The binder covers a surface of helices, strands and loops, mixing charged and hydrophobic side chains, on the putative 6-carboxy-5,6,7,8-tetrahydropterin synthase (queD) of Pyrococcus abyssi. Every structure and outcome here is a computed prediction, not a laboratory measurement.

Target sequence: MKRVVSIKRRIYWTKEFDSSHFLELEYESKCRRLHGHTYRVEVEIEGEPNEHGMIFDFNHLSELIKTLDHKVIVSEKWVRYEEGYVLIEKNDKLLKLPRSEVVVIDKPNVTAEYIAEWISERILENAGENVREIRVRVWEDPRSYAEITLTLKPQGS

Starting antibody Fv: VH: QVQLVESGGGVVQPGRSLRLSCTASNFVFSSWRMHWVRQAPAKGLEWVAAISYDASKKQYADSVEGRFTFSRDNSQDTLYLQLNSLRPEDTAVYYCADIWYDNEWYFDYWGQGTMVTVSS VL: AIRMTQSPSSFSASTGDRVTITCRASKGISNYVAWYQQKSGKAPKFLIYKASTLQSGVPSRFSGSGSGTDFTLTINSLQSEDFATYYCQQYWEYPLTFGQGTRVEIT

Folding the sequences together gives this model.
Amino acid sequence: MKRVVSIKRRIYWTKEFDSSHFLELEYESKCRRLHGHTYRVEVEIEGEPNEHGMIFDFNHLSELIKTLDHKVIVSEKWVRYEEGYVLIEKNDKLLKLPRSEVVVIDKPNVTAEYIAEWISERILENAGENVREIRVRVWEDPRSYAEITLTLKPQGS
Amino acid sequence: QVQLVESGGGVVQPGRSLRLSCTASNFVFSSWRMHWVRQAPAKGLEWVAAISYDASKKQYADSVEGRFTFSRDNSQDTLYLQLNSLRPEDTAVYYCADIWYDNEWYFDYWGQGTMVTVSS
Amino acid sequence: AIRMTQSPSSFSASTGDRVTITCRASKGISNYVAWYQQKSGKAPKFLIYKASTLQSGVPSRFSGSGSGTDFTLTINSLQSEDFATYYCQQYWEYPLTFGQGTRVEIT
Repeated sequence: MKRVVSIKRRIYWTKEFDSSHFLELEYESKCRRLHGHTYRVEVEIEGEPNEHGMIFDFNHLSELIKTLDHKVIVSEKWVRYEEGYVLIEKNDKLLKLPRSEVVVIDKPNVTAEYIAEWISERILENAGENVREIRVRVWEDPRSYAEITLTLKPQGS
Repeated sequence: QVQLVESGGGVVQPGRSLRLSCTASNFVFSSWRMHWVRQAPAKGLEWVAAISYDASKKQYADSVEGRFTFSRDNSQDTLYLQLNSLRPEDTAVYYCADIWYDNEWYFDYWGQGTMVTVSS
Repeated sequence: AIRMTQSPSSFSASTGDRVTITCRASKGISNYVAWYQQKSGKAPKFLIYKASTLQSGVPSRFSGSGSGTDFTLTINSLQSEDFATYYCQQYWEYPLTFGQGTRVEIT
């Protein structure tokens, strides 16, 4: 007779989004040029069902990724604001784009690692006490990804 | 959920100084732009200051520029607002607040506030 | 600085009423407007961003509209928990500025 010792519950979600970016690098690289990717995001969340029977609302993930889709992603370090525009100065570029077309991230560069961190932090902000782990993978192409895992401490002790 | 707790308010005479603190929990504090907003008794809301995630950029309202200094200690998840040369019109509840998105400057989480009273 | 002017400054209403609050900006700010609810003795609560997008968990009886200089917040069947002061805020540019507030009171 089999005995269940414990139950672990995880949800999995994935979506693609199209964005452009460039990297700040001290050496020559094509990645210093403005270029695009079709990113794929994989999200796994471990926890217990909340009062609605969900570990985390998939609609929140969809809305979060929508904020990145069809945008230029830039570092906060590179920008100034001018009346509804973002001015981007780095790597001998001067870009002036409508604010609605840009996502400014509070990271020093726009690597897959930092994009994954940024996403994981926005998921965490909306995570209840029922969530124990958040894992985010960001694929820049079919062969490579960056992964961030947030392991959450129990609250209230 | 995000927690923000302000402290350091009190009653002081004009011309004196106070240091306000805001402690943060339940989010990655070092990755967020933060703000102070104040509200005078029975009055509306007034934005006071902003600080970038790494403290490299700061903005101040005209009413406080040159007198107030915003800083942060990301190792202790704490914001500081140094209030110098206080005036009676600085009397207010002071809130720390965060934003959800770096180029969208609306305030989705607020602390409970700390009261500063400047009177002779 | 961009000046935000709310009207009315206060009014009385009953549960079930449709309530409309207006906010006018001193220059064009596209849709960069947020709305907040504040109950006495409490910190403000975030309701709406981008003039018309409801924050998660905000009841659907709340709606926002407008672009440019003229914005409205509508409560489409006032509930007992909706008696509060409401503020608009522009986030087009620093310094960030709020309307002076509109107090919705029980008749």

Binder residues are marked heavy or light and numbered sequentially along each chain. Each variant is built on the parent, the best design so far.

## Heavy position 54

Q: Is the heavy Asp54 to Phe variant predicted to bind more strongly than the parent?

A: No, it is predicted to be far weaker. In CDR-H2, heavy Asp54 forms a salt bridge with target Lys77, despite lying near target Glu76. The variant has no reliable pose, so the cause is an inference: a bulky, neutral ring cannot replace that charge pair.

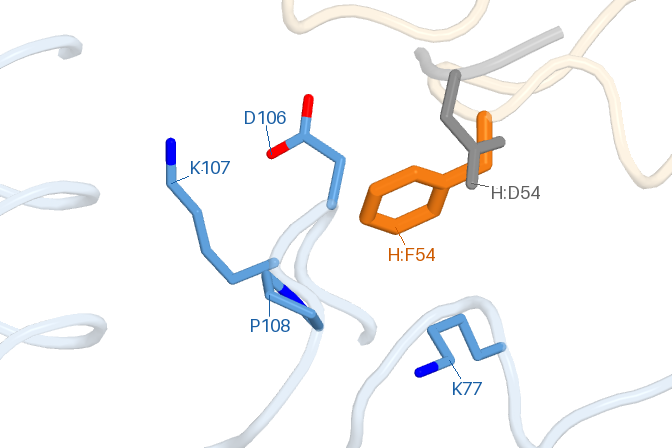
Heavy Asp54 to Phe, with the old side chain gray, the new one orange, and target Lys77, Asp106, Lys107 and Pro108 blue. Each close-up shows one of several predicted models, with close polar atoms joined by dashes; the text counts only contacts that most of the models share.

## Heavy position 102

Q: Does heavy Asp102 to Trp weaken or strengthen the predicted grip?

A: It weakens it greatly. In CDR-H3, heavy Asp102 fits against target Val104, Ile105 and Asp106 and forms a salt bridge with target Arg122. The variant cannot be placed confidently, perhaps because tryptophan is too large for this space.

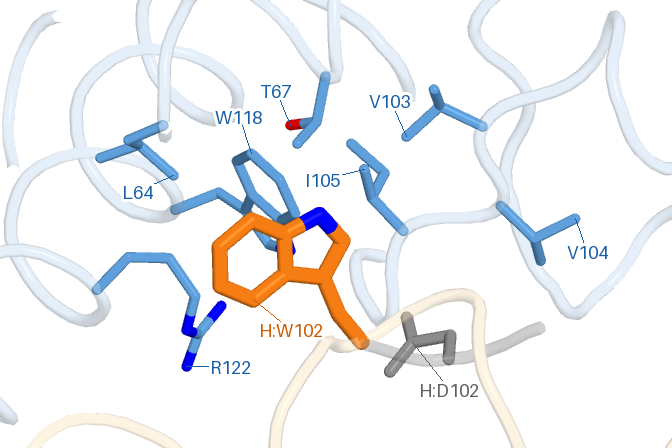
Heavy Asp102 to Trp, with target residues including Val104, Ile105 and Arg122.

## Heavy positions 27 and 105

Q: How do heavy Phe27 to Gly and heavy Trp105 to Tyr change predicted binding?

A: They erode it severely. Heavy Phe27 only grazes target Leu124, while heavy Trp105 rests against target Tyr81 and Arg99. No dependable pose emerges after the edits. Glycine may loosen CDR-H1, or the smaller ring may pack less well, but the effects cannot be separated.

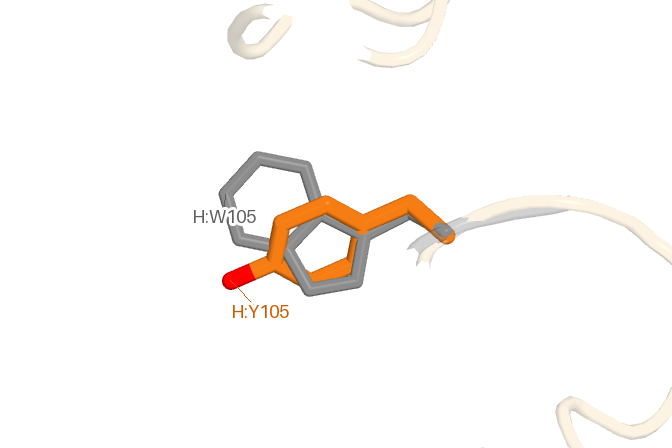
Heavy Trp105 to Tyr, with the old binder laid onto the new pose.

## Light position 93

Q: Is the light Glu93 to Ser variant expected to bind more strongly than the parent?

A: Yes, it is predicted to be stronger, and it becomes the parent. In CDR-L3, light Glu93 holds a negative charge near target Glu83. Neutral serine hardly contacts that residue, so the gain probably comes from removing repulsion.

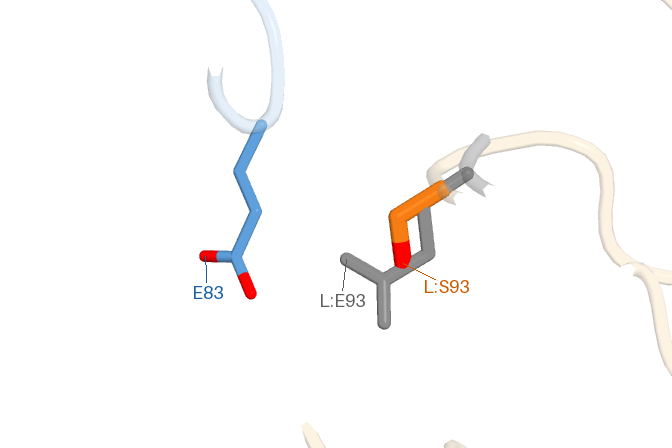
Light Glu93 to Ser, with target Glu83.

## Heavy positions 32 and 109

Q: Do heavy Trp32 to Glu and heavy Tyr109 to His loosen or tighten the modelled grip?

A: Neither, it is essentially unchanged, and the parent stays. Heavy Trp32 lies against target Glu121, Arg122 and Glu125. Glutamate trades that packing for a salt bridge to target Arg122 but sits near the target's acidic Asp106 and Glu125, so gains and costs may cancel. Heavy position 109 only brushes target Glu125 with either side chain.

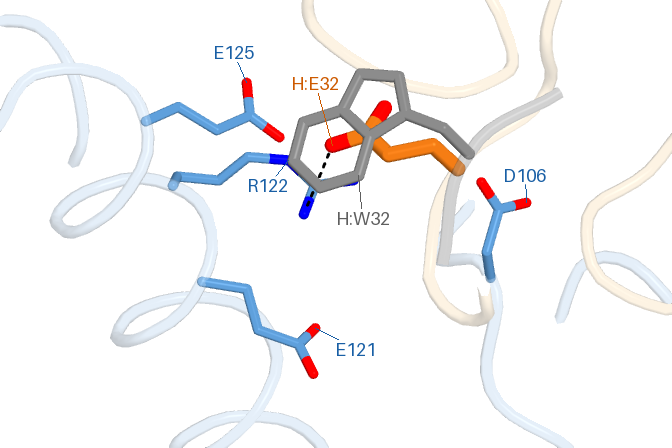
Heavy Trp32 to Glu, with target Asp106, Glu121, Arg122 and Glu125.

## Heavy positions 102 and 105

Q: What do heavy Asp102 to Lys and heavy Trp105 to Tyr do to computed binding?

A: They erode it sharply. In this parent, heavy Asp102 touches target Val104 and lies near target Glu76 and Asp106, while heavy Trp105 covers target Tyr81 and Arg99. Lysine might seem to suit the nearby acids, yet the variant has no trustworthy pose. Its length could be the problem, as could the tyrosine edit, which also appears in an earlier poor variant.

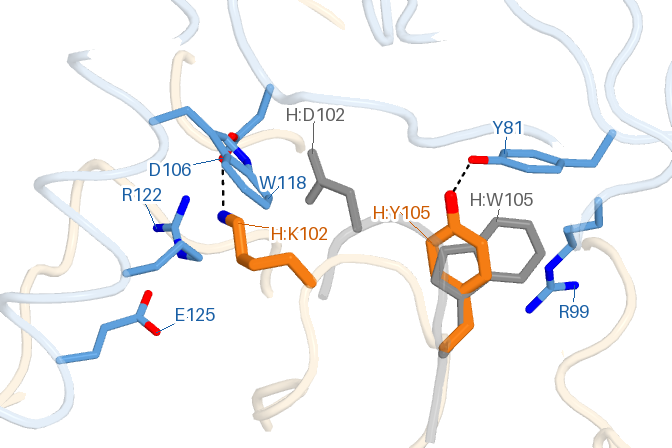
Heavy Asp102 to Lys and Trp105 to Tyr, with the old binder laid onto the new pose and target residues including Tyr81, Arg99 and Asp106.

## Heavy positions 26 and 32

Q: Is the variant with heavy Asn26 to Gly and heavy Trp32 to Tyr a stronger predicted binder than the parent?

A: Yes, stronger, and both edits carry forward. Heavy Tyr32 keeps tryptophan's packing against target Arg122 and Glu125, and adds hydrogen bonds to target Glu125 and the backbone of target Glu121. Heavy Gly26 gives up asparagine's hydrogen bond to target Gln155 and skims target Leu124. A ring with a hydroxyl plausibly suits this charged helix, though neither edit is tested alone.

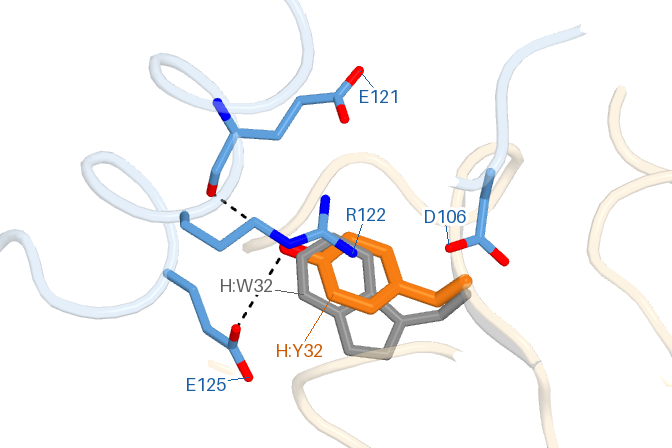
Heavy Trp32 to Tyr, with target Asp106, Glu121, Arg122 and Glu125.

## Heavy positions 31 and 98

Q: Do heavy Ser31 to His and heavy Asp98 to Met weaken or strengthen the expected grip?

A: They weaken it greatly. Heavy Ser31 hydrogen-bonds to target Lys107 and Glu121, and heavy Asp98 sits near the like charge of target Glu125. The variant's pose is too uncertain to interpret. Methionine removes a negative charge, but it may fit poorly, or histidine may disrupt serine's bonds.

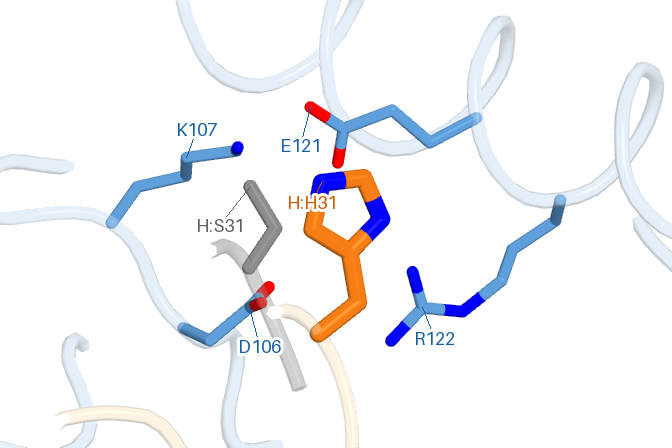
Heavy Ser31 to His, with target Asp106, Lys107, Glu121 and Arg122.

## Heavy position 57

Q: How does heavy Lys57 to Glu change predicted binding?

A: It erodes it severely. Heavy Lys57 forms a salt bridge with target Glu76 and hydrogen-bonds to the backbones of target Glu76 and Val79. Glutamate loses these bonds and sets acid beside acid, which likely explains the drop.

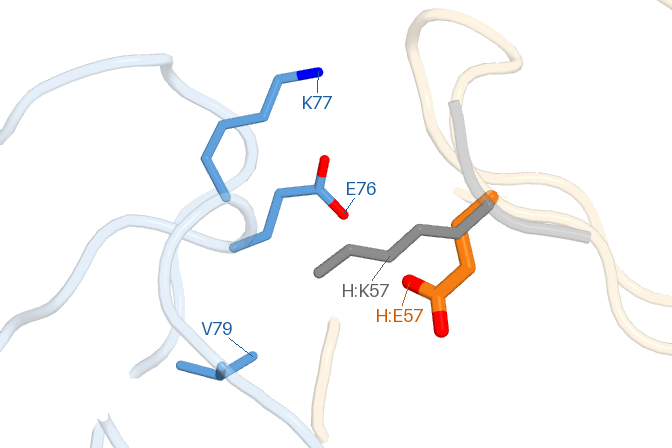
Heavy Lys57 to Glu, with target Glu76, Lys77 and Val79.

## Heavy positions 26 and 98

Q: Is the variant with heavy Gly26 to His and heavy Asp98 to Arg modelled as a stronger binder than the parent?

A: No, about equivalent, so neither edit is kept. Heavy Arg98 replaces a like-charge pairing with a salt bridge to target Glu125, while heavy position 26 stays marginal. Packing shifts elsewhere in CDR-H3: target Thr67, for example, gains heavy Trp100 but loses heavy Tyr101. The contacts do not clearly explain why the bridge brings no net gain.

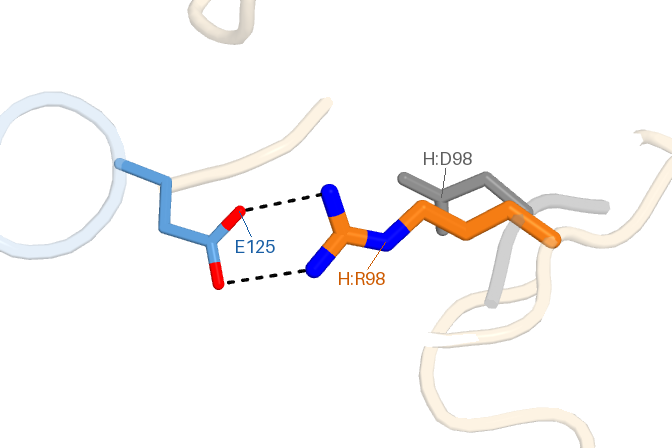
Heavy Asp98 to Arg, with target Glu125.

## Heavy positions 98 and 102

Q: Do heavy Asp98 to Lys and heavy Asp102 to Ser loosen or tighten the predicted grip?

A: They tighten it, and this variant becomes the parent. Both aspartates lie near target acids. Heavy Lys98 now forms a salt bridge with target Glu125. Heavy Ser102 stays against target Val104 and hydrogen-bonds to target Asp106 and, through its own backbone, to target Tyr81. Better charge matching probably helps, even though heavy Arg33 loses its bridge to target Glu76. The credit belongs to the pair.

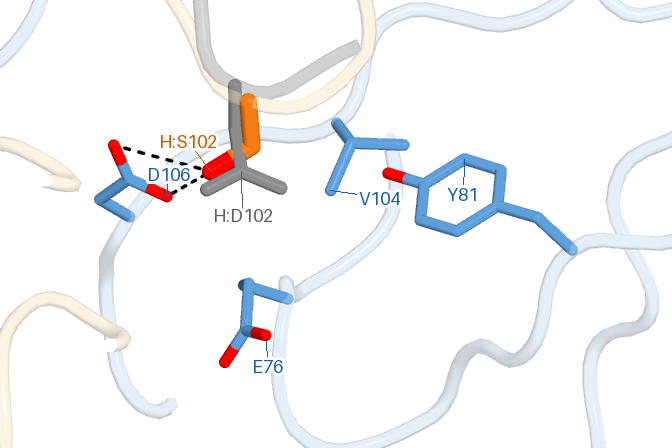
Heavy Asp102 to Ser, with target Glu76, Tyr81, Val104 and Asp106.

## Heavy positions 100 and 101

Q: What do heavy Trp100 to Asp and heavy Tyr101 to Leu do to modelled binding?

A: They erode it sharply. Together, the parent's rings cover target Leu64, Thr67, Val103, Trp118 and Arg122. Heavy Asp100 makes no consistent contact, and heavy Leu101 engages only target Arg122. The smaller side chains, one of them charged, seem unable to fill this largely hydrophobic patch.

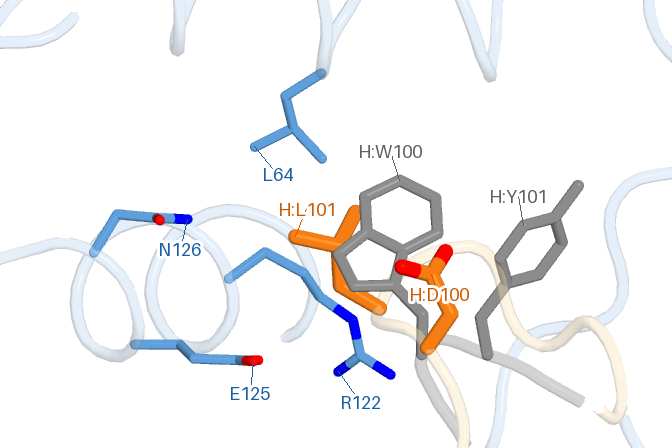
Heavy Trp100 to Asp and Tyr101 to Leu, with the old binder laid onto the new pose and target Leu64, Arg122, Glu125 and Asn126.

## Heavy positions 26 and 32 again

Q: Is the variant with heavy Gly26 to Tyr and heavy Tyr32 to Phe predicted to bind more strongly than the parent?

A: No, about equally, and the parent stays. Heavy Phe32 loses the hydrogen bond to the backbone of target Glu121 but still lies along that helix. Heavy Tyr26 leans on target Gln155, which glycine scarcely reaches. Either the hydroxyl of heavy Tyr32 matters little, or the new packing may offset its loss.

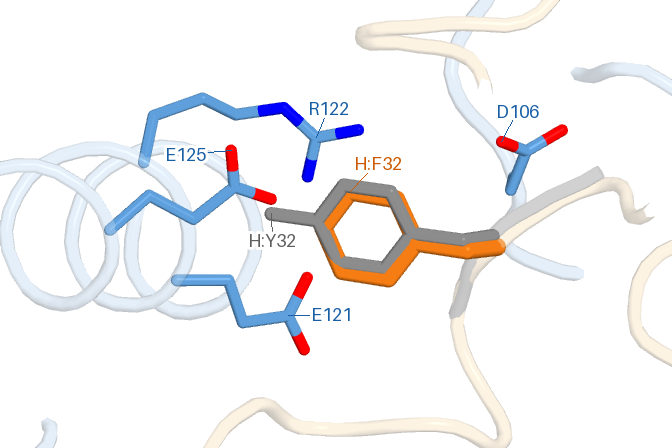
Heavy Tyr32 to Phe, with target Asp106, Glu121, Arg122 and Glu125.

## Heavy position 26

Q: Does heavy Gly26 to Ser weaken or strengthen the computed grip?

A: Neither, it is essentially unchanged, and glycine is kept. Heavy Gly26 grazes target Leu124 and Gln155, and serine makes similarly faint contact with target Glu125. This suggests a tolerant position at the rim.

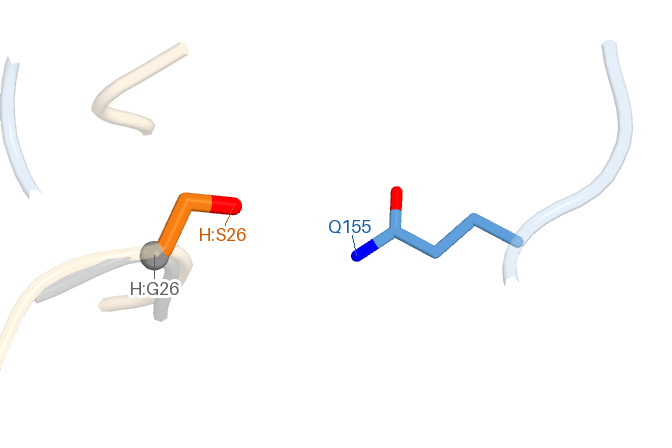
Heavy Gly26 to Ser, with target Gln155.

## What this target wants

The best design combines light Glu93 to Ser with heavy Asn26 to Gly, Trp32 to Tyr, Asp98 to Lys and Asp102 to Ser. It is predicted to bind far better than the start, with a confidently modelled interface.

Final sequence: VH: QVQLVESGGGVVQPGRSLRLSCTASGFVFSSYRMHWVRQAPAKGLEWVAAISYDASKKQYADSVEGRFTFSRDNSQDTLYLQLNSLRPEDTAVYYCAKIWYSNEWYFDYWGQGTMVTVSS VL: AIRMTQSPSSFSASTGDRVTITCRASKGISNYVAWYQQKSGKAPKFLIYKASTLQSGVPSRFSGSGSGTDFTLTINSLQSEDFATYYCQQYWSYPLTFGQGTRVEIT

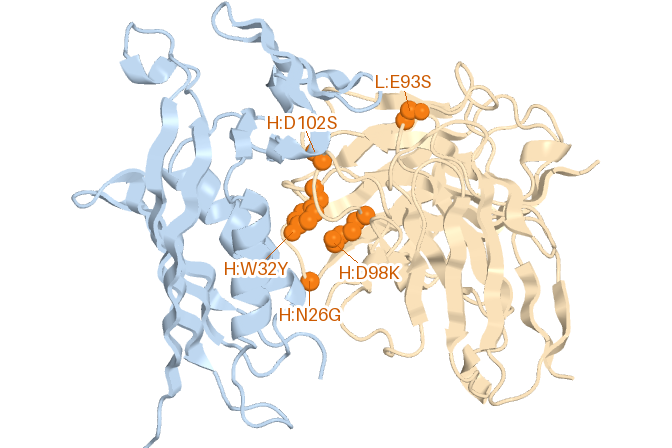
The whole final complex, with the target pale blue, the binder pale orange and side chains that differ from the start as orange spheres.

The predictions favor an aromatic CDR-H3, with heavy Trp100 and Tyr101 over the patch around target Trp118, and heavy Trp105 against target Tyr81 and Arg99. They favor lysine at heavy 57 and 98, facing target Glu76 and Glu125, and aspartate at heavy 54, facing target Lys77. Small, polar serine suits heavy 31, heavy 102 and light 93. Heavy 32 accepts tyrosine or phenylalanine, and heavy 26 appears permissive. Many of these preferences rest on paired edits and are therefore tentative.

The predictions argue against acids at heavy 57 or light 93, bulky rings at heavy 54 or 102, and replacing the central CDR-H3 aromatics with smaller side chains. They also suggest judging each new salt bridge with its surroundings, since adding one does not always improve the design.